# A nanobody against L-rhamnose mutarotase

The target is L-rhamnose mutarotase from Bacillota, an enzyme that interconverts the α and β forms of rhamnose. The site is a surface of helices and loops that mixes hydrophobic and polar side chains. The binder is a 122-residue nanobody.

Target sequence: MQRVSFVLNIRPEDHTEYIRRHEAVYPELLQAFGEVGIRTYSIFLHEGTLFAYMEVENYEQAQAQLASHEANQRWQAYMSDLLIVNAQGTTSALIPEVFHYHS

Starting nanobody: QVQLVESGGGLVQAGGSLRLSCAASGRTFDILLMGWFRQAPGKERDIVAAIHLRSGRTYYADSVKGRFTISRDNAKNTVYLQMNSLKPEDTAVYYCNAIPNLLVDGPPDDSWGQGTQVTVSS

The two are predicted to dock like this:
Amino acid sequence: MQRVSFVLNIRPEDHTEYIRRHEAVYPELLQAFGEVGIRTYSIFLHEGTLFAYMEVENYEQAQAQLASHEANQRWQAYMSDLLIVNAQGTTSALIPEVFHYHS
Amino acid sequence: QVQLVESGGGLVQAGGSLRLSCAASGRTFDILLMGWFRQAPGKERDIVAAIHLRSGRTYYADSVKGRFTISRDNAKNTVYLQMNSLKPEDTAVYYCNAIPNLLVDGPPDDSWGQGTQVTVSS
């Protein structure tokens, strides 16, 4: 099981719309998350920054499977107009885990 | 397979203007985001501007905001970069590329074209 985190950014005026779209995530996409081995996936929003956290069996494999999945392609296209392109020319960036506690 | 060809570079005096073109051919139907990037000697390739091909929403690096304008002509599968008020710091090779979706980091290393040289003299 891998723990993966990444950040995305949106404009302040898009905060409400971003939240609204996630009220109706495609059911087929939610099913695909389970099929590719994602066990937990949360997105947190603070001052235009989205902090995504997931626990996944194999991130690289899940990413590859989702890239070709029709529901994910539709969702990514639907969401793509809200995302800010970062300095590296991408819409997301992996961030490192610096602490983990498990009871 | 998509092929991207940059053109429109050249030598220009500071304060001048240039218009770059990025012509796309091949399988372009899944491209949603297009970007202009630049690489100065000894530096990494950095984003300059990006445009969402369906919504028309744009992004600009802070260093070019207000001076550069990215635009599209979807009928011609072409994206443009209008560069005004050019500065010597804008001297670089300029590239265009598709920006992949959320689950893929950056354009693949083998996807970059030759680029087009922009040289701004003081």

Residues are numbered sequentially along each chain, without an antibody numbering scheme. All structures and outcomes here are computed predictions, and nothing has been measured. Each design is compared with the working design, the best so far, which is initially the starting nanobody.

1. What happens with R57V in CDR2 and V104Y in CDR3? Result: the design ranks far worse, with no reliable pose. The binder's R57 forms a salt bridge with target D14, hydrogen-bonds to the backbone of D81 and packs on R11 despite their like charges. Valine can make neither polar bond. Binder V104 only grazes target Q63, but tyrosine there may share the blame.

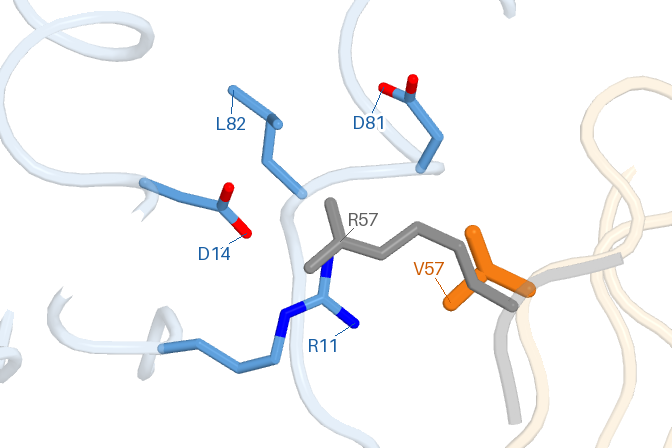
R57V near target R11, D14 and D81, with the old side chain gray, the new one orange and target residues blue. In every panel, a dashed line is a polar contact in that particular model; only those that persist from model to model count as bonds in the text.

2. How do R54I in CDR2 and L103Q in CDR3 fare? Result: they rank far worse, and the binder's placement is uncertain. Its R54 hardly reaches target A77, while its L103 packs on Q63 and L66. Polar glutamine may suit that contact less well, though the mutations are not separated.

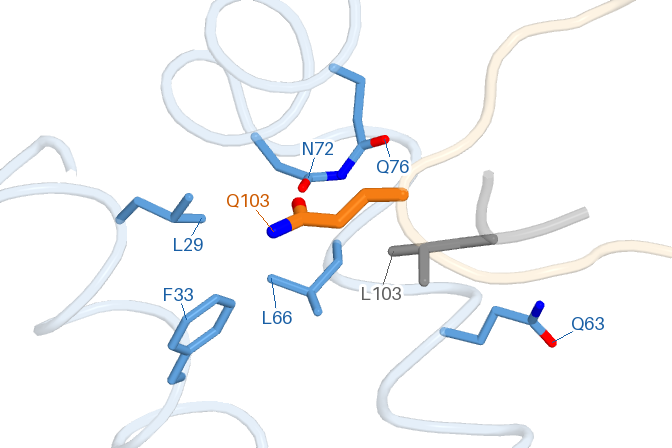
L103Q, laid onto the earlier pose, near target Q63, L66 and N72.

3. What does Y59P do in the binder's CDR2? Result: this mutation ranks far worse and yields no dependable pose. The tyrosine lies against target I84 and V85. Proline removes the ring and a backbone NH, so it probably costs packing and may distort the binder's strand.

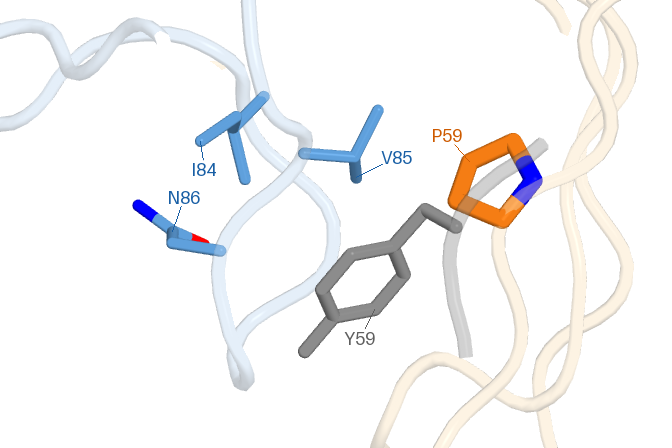
Y59P beside target I84, V85 and N86.

4. What comes of L33F in the binder's CDR1? Result: it ranks far better and joins the working design. Leucine only brushes target V85 and T91, whereas phenylalanine packs on both and on S80. The larger ring appears to fill space that leucine leaves open. Elsewhere, binder P100 gains packing on target T90, and binder L103 loses it on L66.

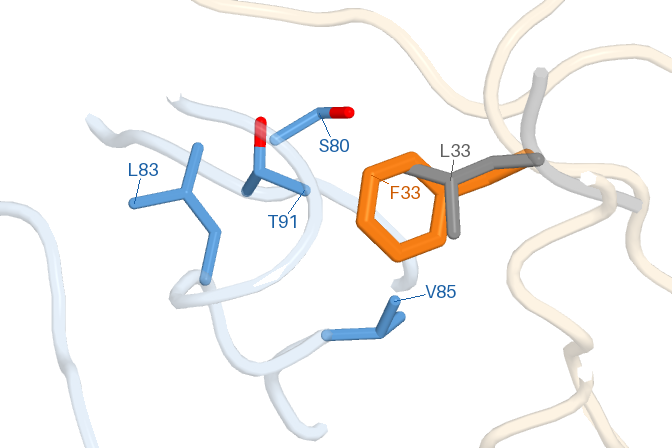
L33F among target S80, L83, V85 and T91.

5. What about L32I in CDR1 with I99V in CDR3? Result: the pair ranks far worse, leaving no trustworthy pose. Binder L32 rests on target A77 and S80, and binder I99 on V85, G89 and T90. Both stay hydrophobic, so the altered branching at 32 or the shorter reach at 99 may be responsible.

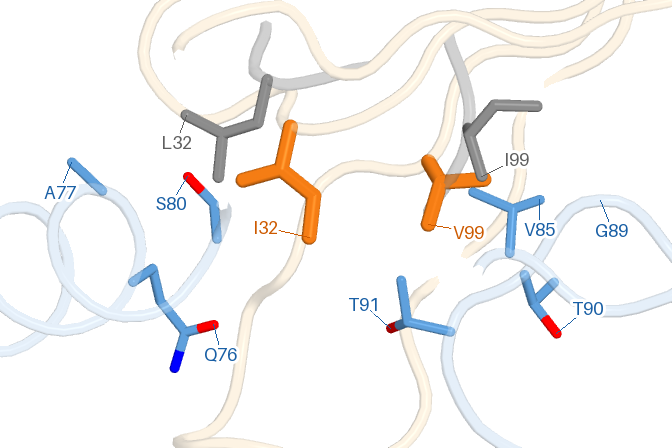
L32I and I99V with target A77, S80, V85, G89 and T90.

6. How does CDR3 respond to I99E and P100L? Result: the design ranks far worse, and no clear pose emerges. Glutamate puts a charge where isoleucine packs on target V85, G89 and T90. Leucine replaces a rigid proline that sits on T90. Either could unsettle the contact.

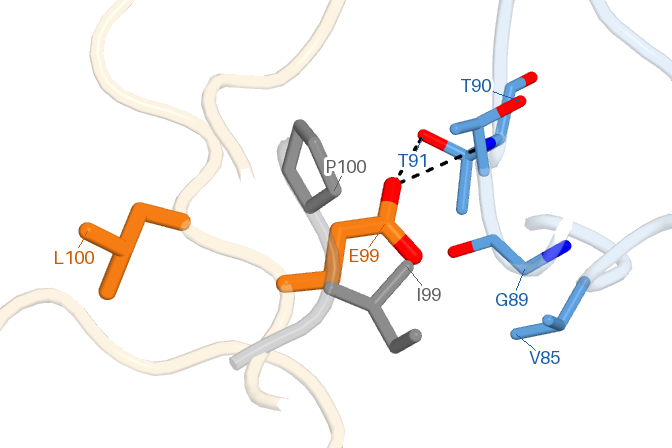
I99E and P100L near target V85, G89 and T90.

7. And P100T alone? Result: it ranks far worse. Threonine keeps no steady contact where proline packs on target T90. The pose shifts, bringing binder L103 against target Y59, Q63 and L66 without rescuing the design. Proline probably helps hold CDR3 in shape.

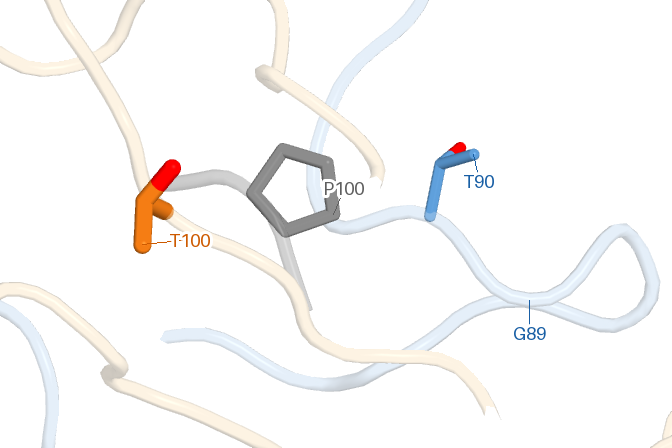
P100T beside target G89 and T90.

8. Where do A50W and Y59M, both in CDR2, land? Result: together they rank worse. Tryptophan keeps alanine's contact with target V85 and adds I84. Methionine, however, loses the tyrosine's packing on both and its hydrogen bond to the backbone of target L83. Binder R57 also loses its salt bridge with D14. These losses seem to outweigh the added packing.

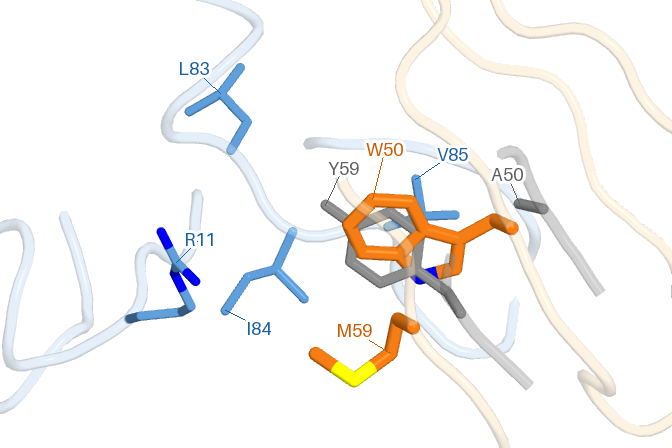
A50W and Y59M near target L83, I84 and V85.

9. What follows from H52Q in CDR2 and I99F in CDR3? Result: the design ranks far worse, with its pose unresolved. Binder H52 hydrogen-bonds to target S80 and packs on S80 and D81. Glutamine can hydrogen-bond but lacks the flat ring, and phenylalanine may crowd the target's V85, G89 and T90. Neither is tested alone.

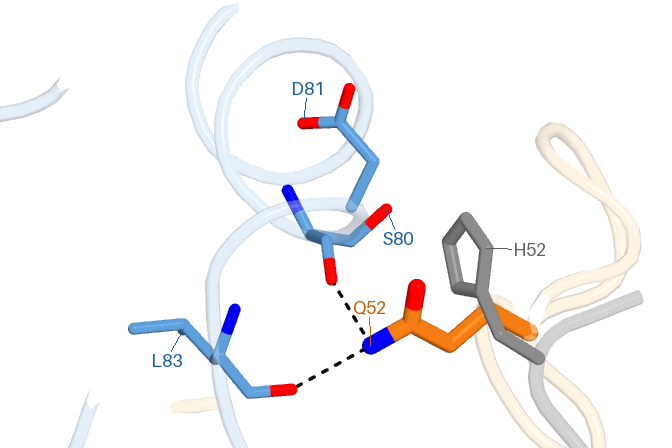
H52Q near target S80, D81 and L83.

10. How do the binder mutations F33M and L103K compare? Result: they rank far worse, and the model cannot place the binder with confidence. Methionine gives up the ring that packs on target S80, V85 and T91. Lysine brings a charge to where leucine loosely touches target F6, Y41, L66 and their neighbours. Both changes are plausible causes.

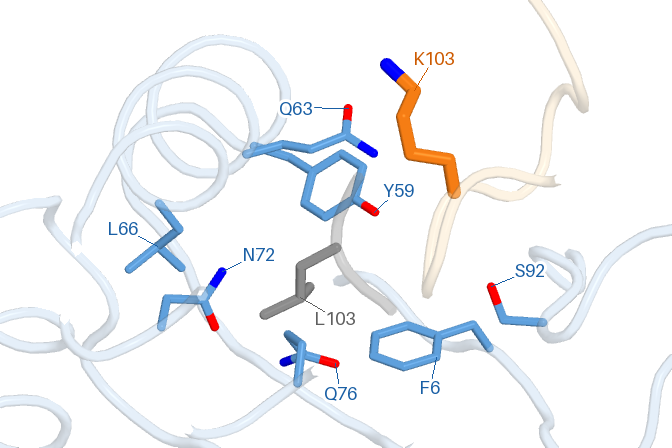
L103K, laid onto the earlier pose, near target F6, Q63, L66 and N72.

11. What is the effect of R57Y with L103N? Result: this combination ranks far worse. Tyrosine packs on target R11 and I84 but loses arginine's bonds to D14 and D81. Asparagine leaves leucine's surroundings and only skims target S92. As the pose shifts, binder F33 loses S80 and binder Y59 loses L83 and I84, suggesting that the damage spreads beyond the mutated positions.

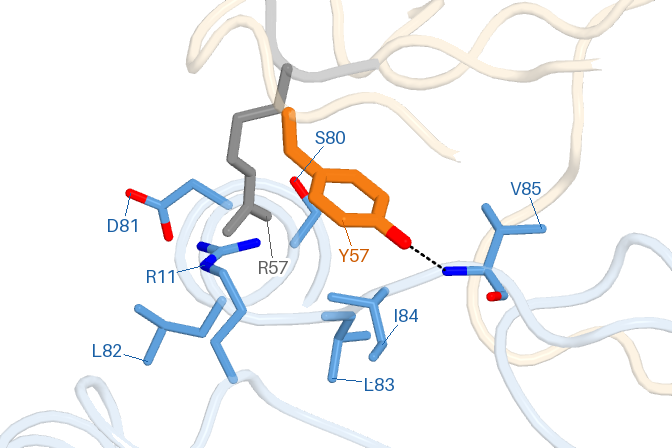
R57Y near target R11, D81 and I84.

12. What do D30E and L32V do in CDR1? Result: they rank far worse. Glutamate gains a hydrogen bond to target Q73, where aspartate has no steady contact, but the shorter valine loses A77 and keeps only S80. Three binder contacts also go: F33 with S80, R57 with D14 and P100 with T90. The new bond apparently cannot compensate.

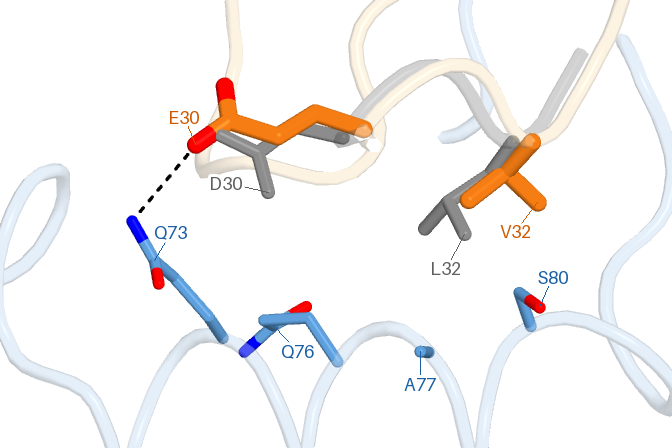
D30E and L32V near target Q73, A77 and S80.

13. How does CDR3 fare with L103Y and G106V? Result: the design ranks better, and both mutations are carried forward. Where leucine makes only glancing contacts, tyrosine hydrogen-bonds to target Y41 and packs on Q63, L66 and N72. A ring with a polar tip seems to suit this mixed pocket. Position 106 has no steady contact before or after, but valine could affect the loop's shape, so the credit remains shared.

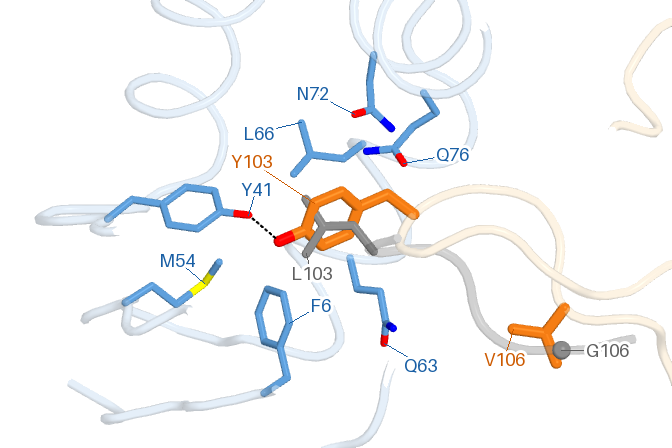
L103Y and G106V, with target Y41, Q63, L66 and N72.

14. What happens with R57F by itself? Result: it ranks far worse, without a credible pose. Phenylalanine can neither pair with target D14 nor hydrogen-bond to the backbone of D81. This single mutation suggests that bulk cannot replace arginine's polar bonds.

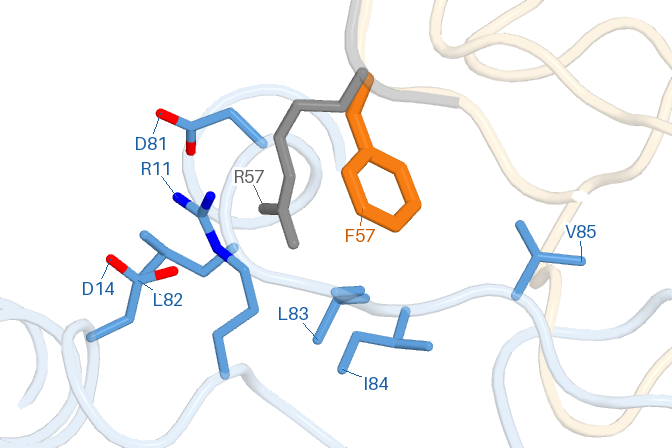
R57F, laid onto the earlier pose, near target R11, D14 and D81.

15. What about V104D and D105T in CDR3? Result: the pair ranks better and enters the working design. Neither old residue has a steady contact. Now D104 lightly touches target Q63 and A67, and T105 grazes Q63. The negative charge moves one place along the loop, but such faint contacts do not explain the gain.

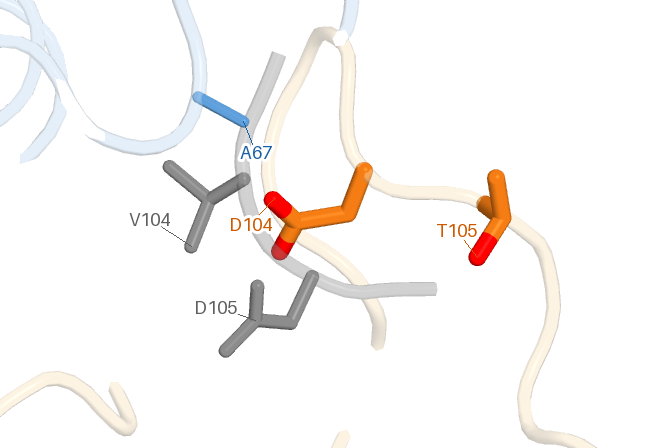
V104D and D105T near target A67, with the old binder laid onto the new pose.

16. Where does R57D rank? Result: far worse, and no pose is well defined. Aspartate might seem a partner for target R11, but it is short and brings negative charge toward D14 and D81. Losing arginine's bonds is the likely cause, as with the other replacements here.

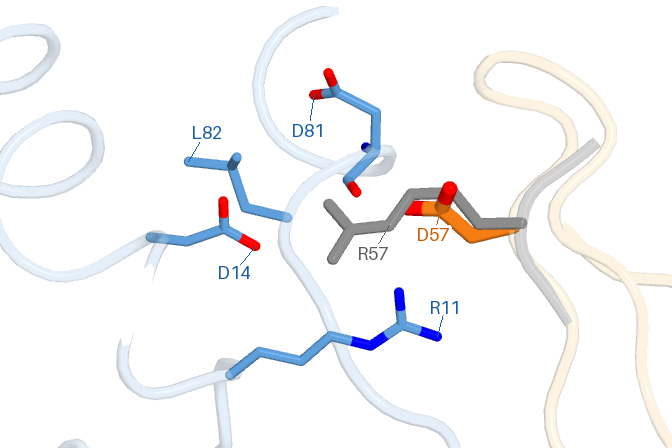
R57D, laid onto the earlier pose, near target R11, D14 and D81.

17. What does D104F do in CDR3? Result: it ranks worse, so aspartate stays. In place of light contacts with target Q63 and A67, phenylalanine packs on target Y59, Q63 and L94, and its backbone hydrogen-bonds to S92. The loop's other contacts rearrange: binder I99 trades G89 for V85, L102 trades F6 for A67, N101 bonds to the backbone of Q76, and Y103 loses L66. The ring may be pulling its neighbours out of better positions.

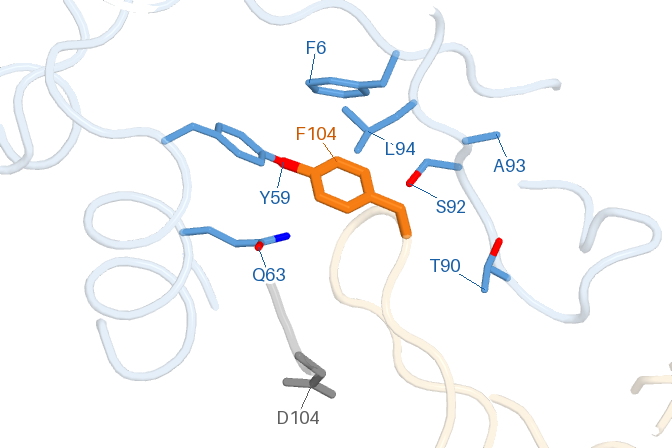
D104F near target Y59, Q63, S92 and L94, with the old binder laid onto the new pose.

The best overall is design 15, which carries L33F, L103Y, V104D, D105T and G106V. It ranks far better than the starting nanobody, and its interface is predicted with confidence.

Final nanobody: QVQLVESGGGLVQAGGSLRLSCAASGRTFDILFMGWFRQAPGKERDIVAAIHLRSGRTYYADSVKGRFTISRDNAKNTVYLQMNSLKPEDTAVYYCNAIPNLYDTVPPDDSWGQGTQVTVSS

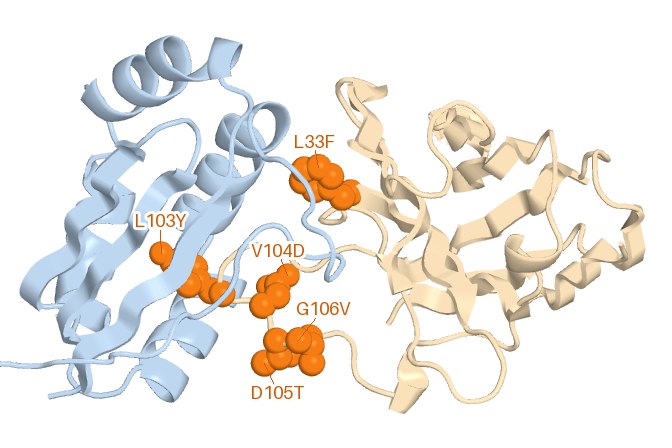
The final complex, with the target pale blue, the binder pale orange and side chains that differ from the start as orange spheres.

What does this target want from a binder? The predictions favor aromatic side chains where leucine fits loosely: phenylalanine at binder position 33, against target S80, V85 and T91, and probably tyrosine at 103, reaching target Y41. They favor arginine at 57 for its bonds to target D14 and D81, tyrosine at 59 on V85, and proline at 100, probably for loop shape.

Binder H52 supplies a hydrogen bond to target S80, while binder L32, I47, A50, I99 and L102 provide hydrophobic packing. These are sensible to keep, though none is changed in isolation. At 104 and 105, the predictions prefer the small polar pair of aspartate and threonine.

They disfavor replacing binder R57, Y59 or P100, and putting phenylalanine at 104. Glutamine, lysine and asparagine at 103 also fare poorly, although only in paired mutations. Above all, avoid adding a contact at the expense of those already holding the modelled pose.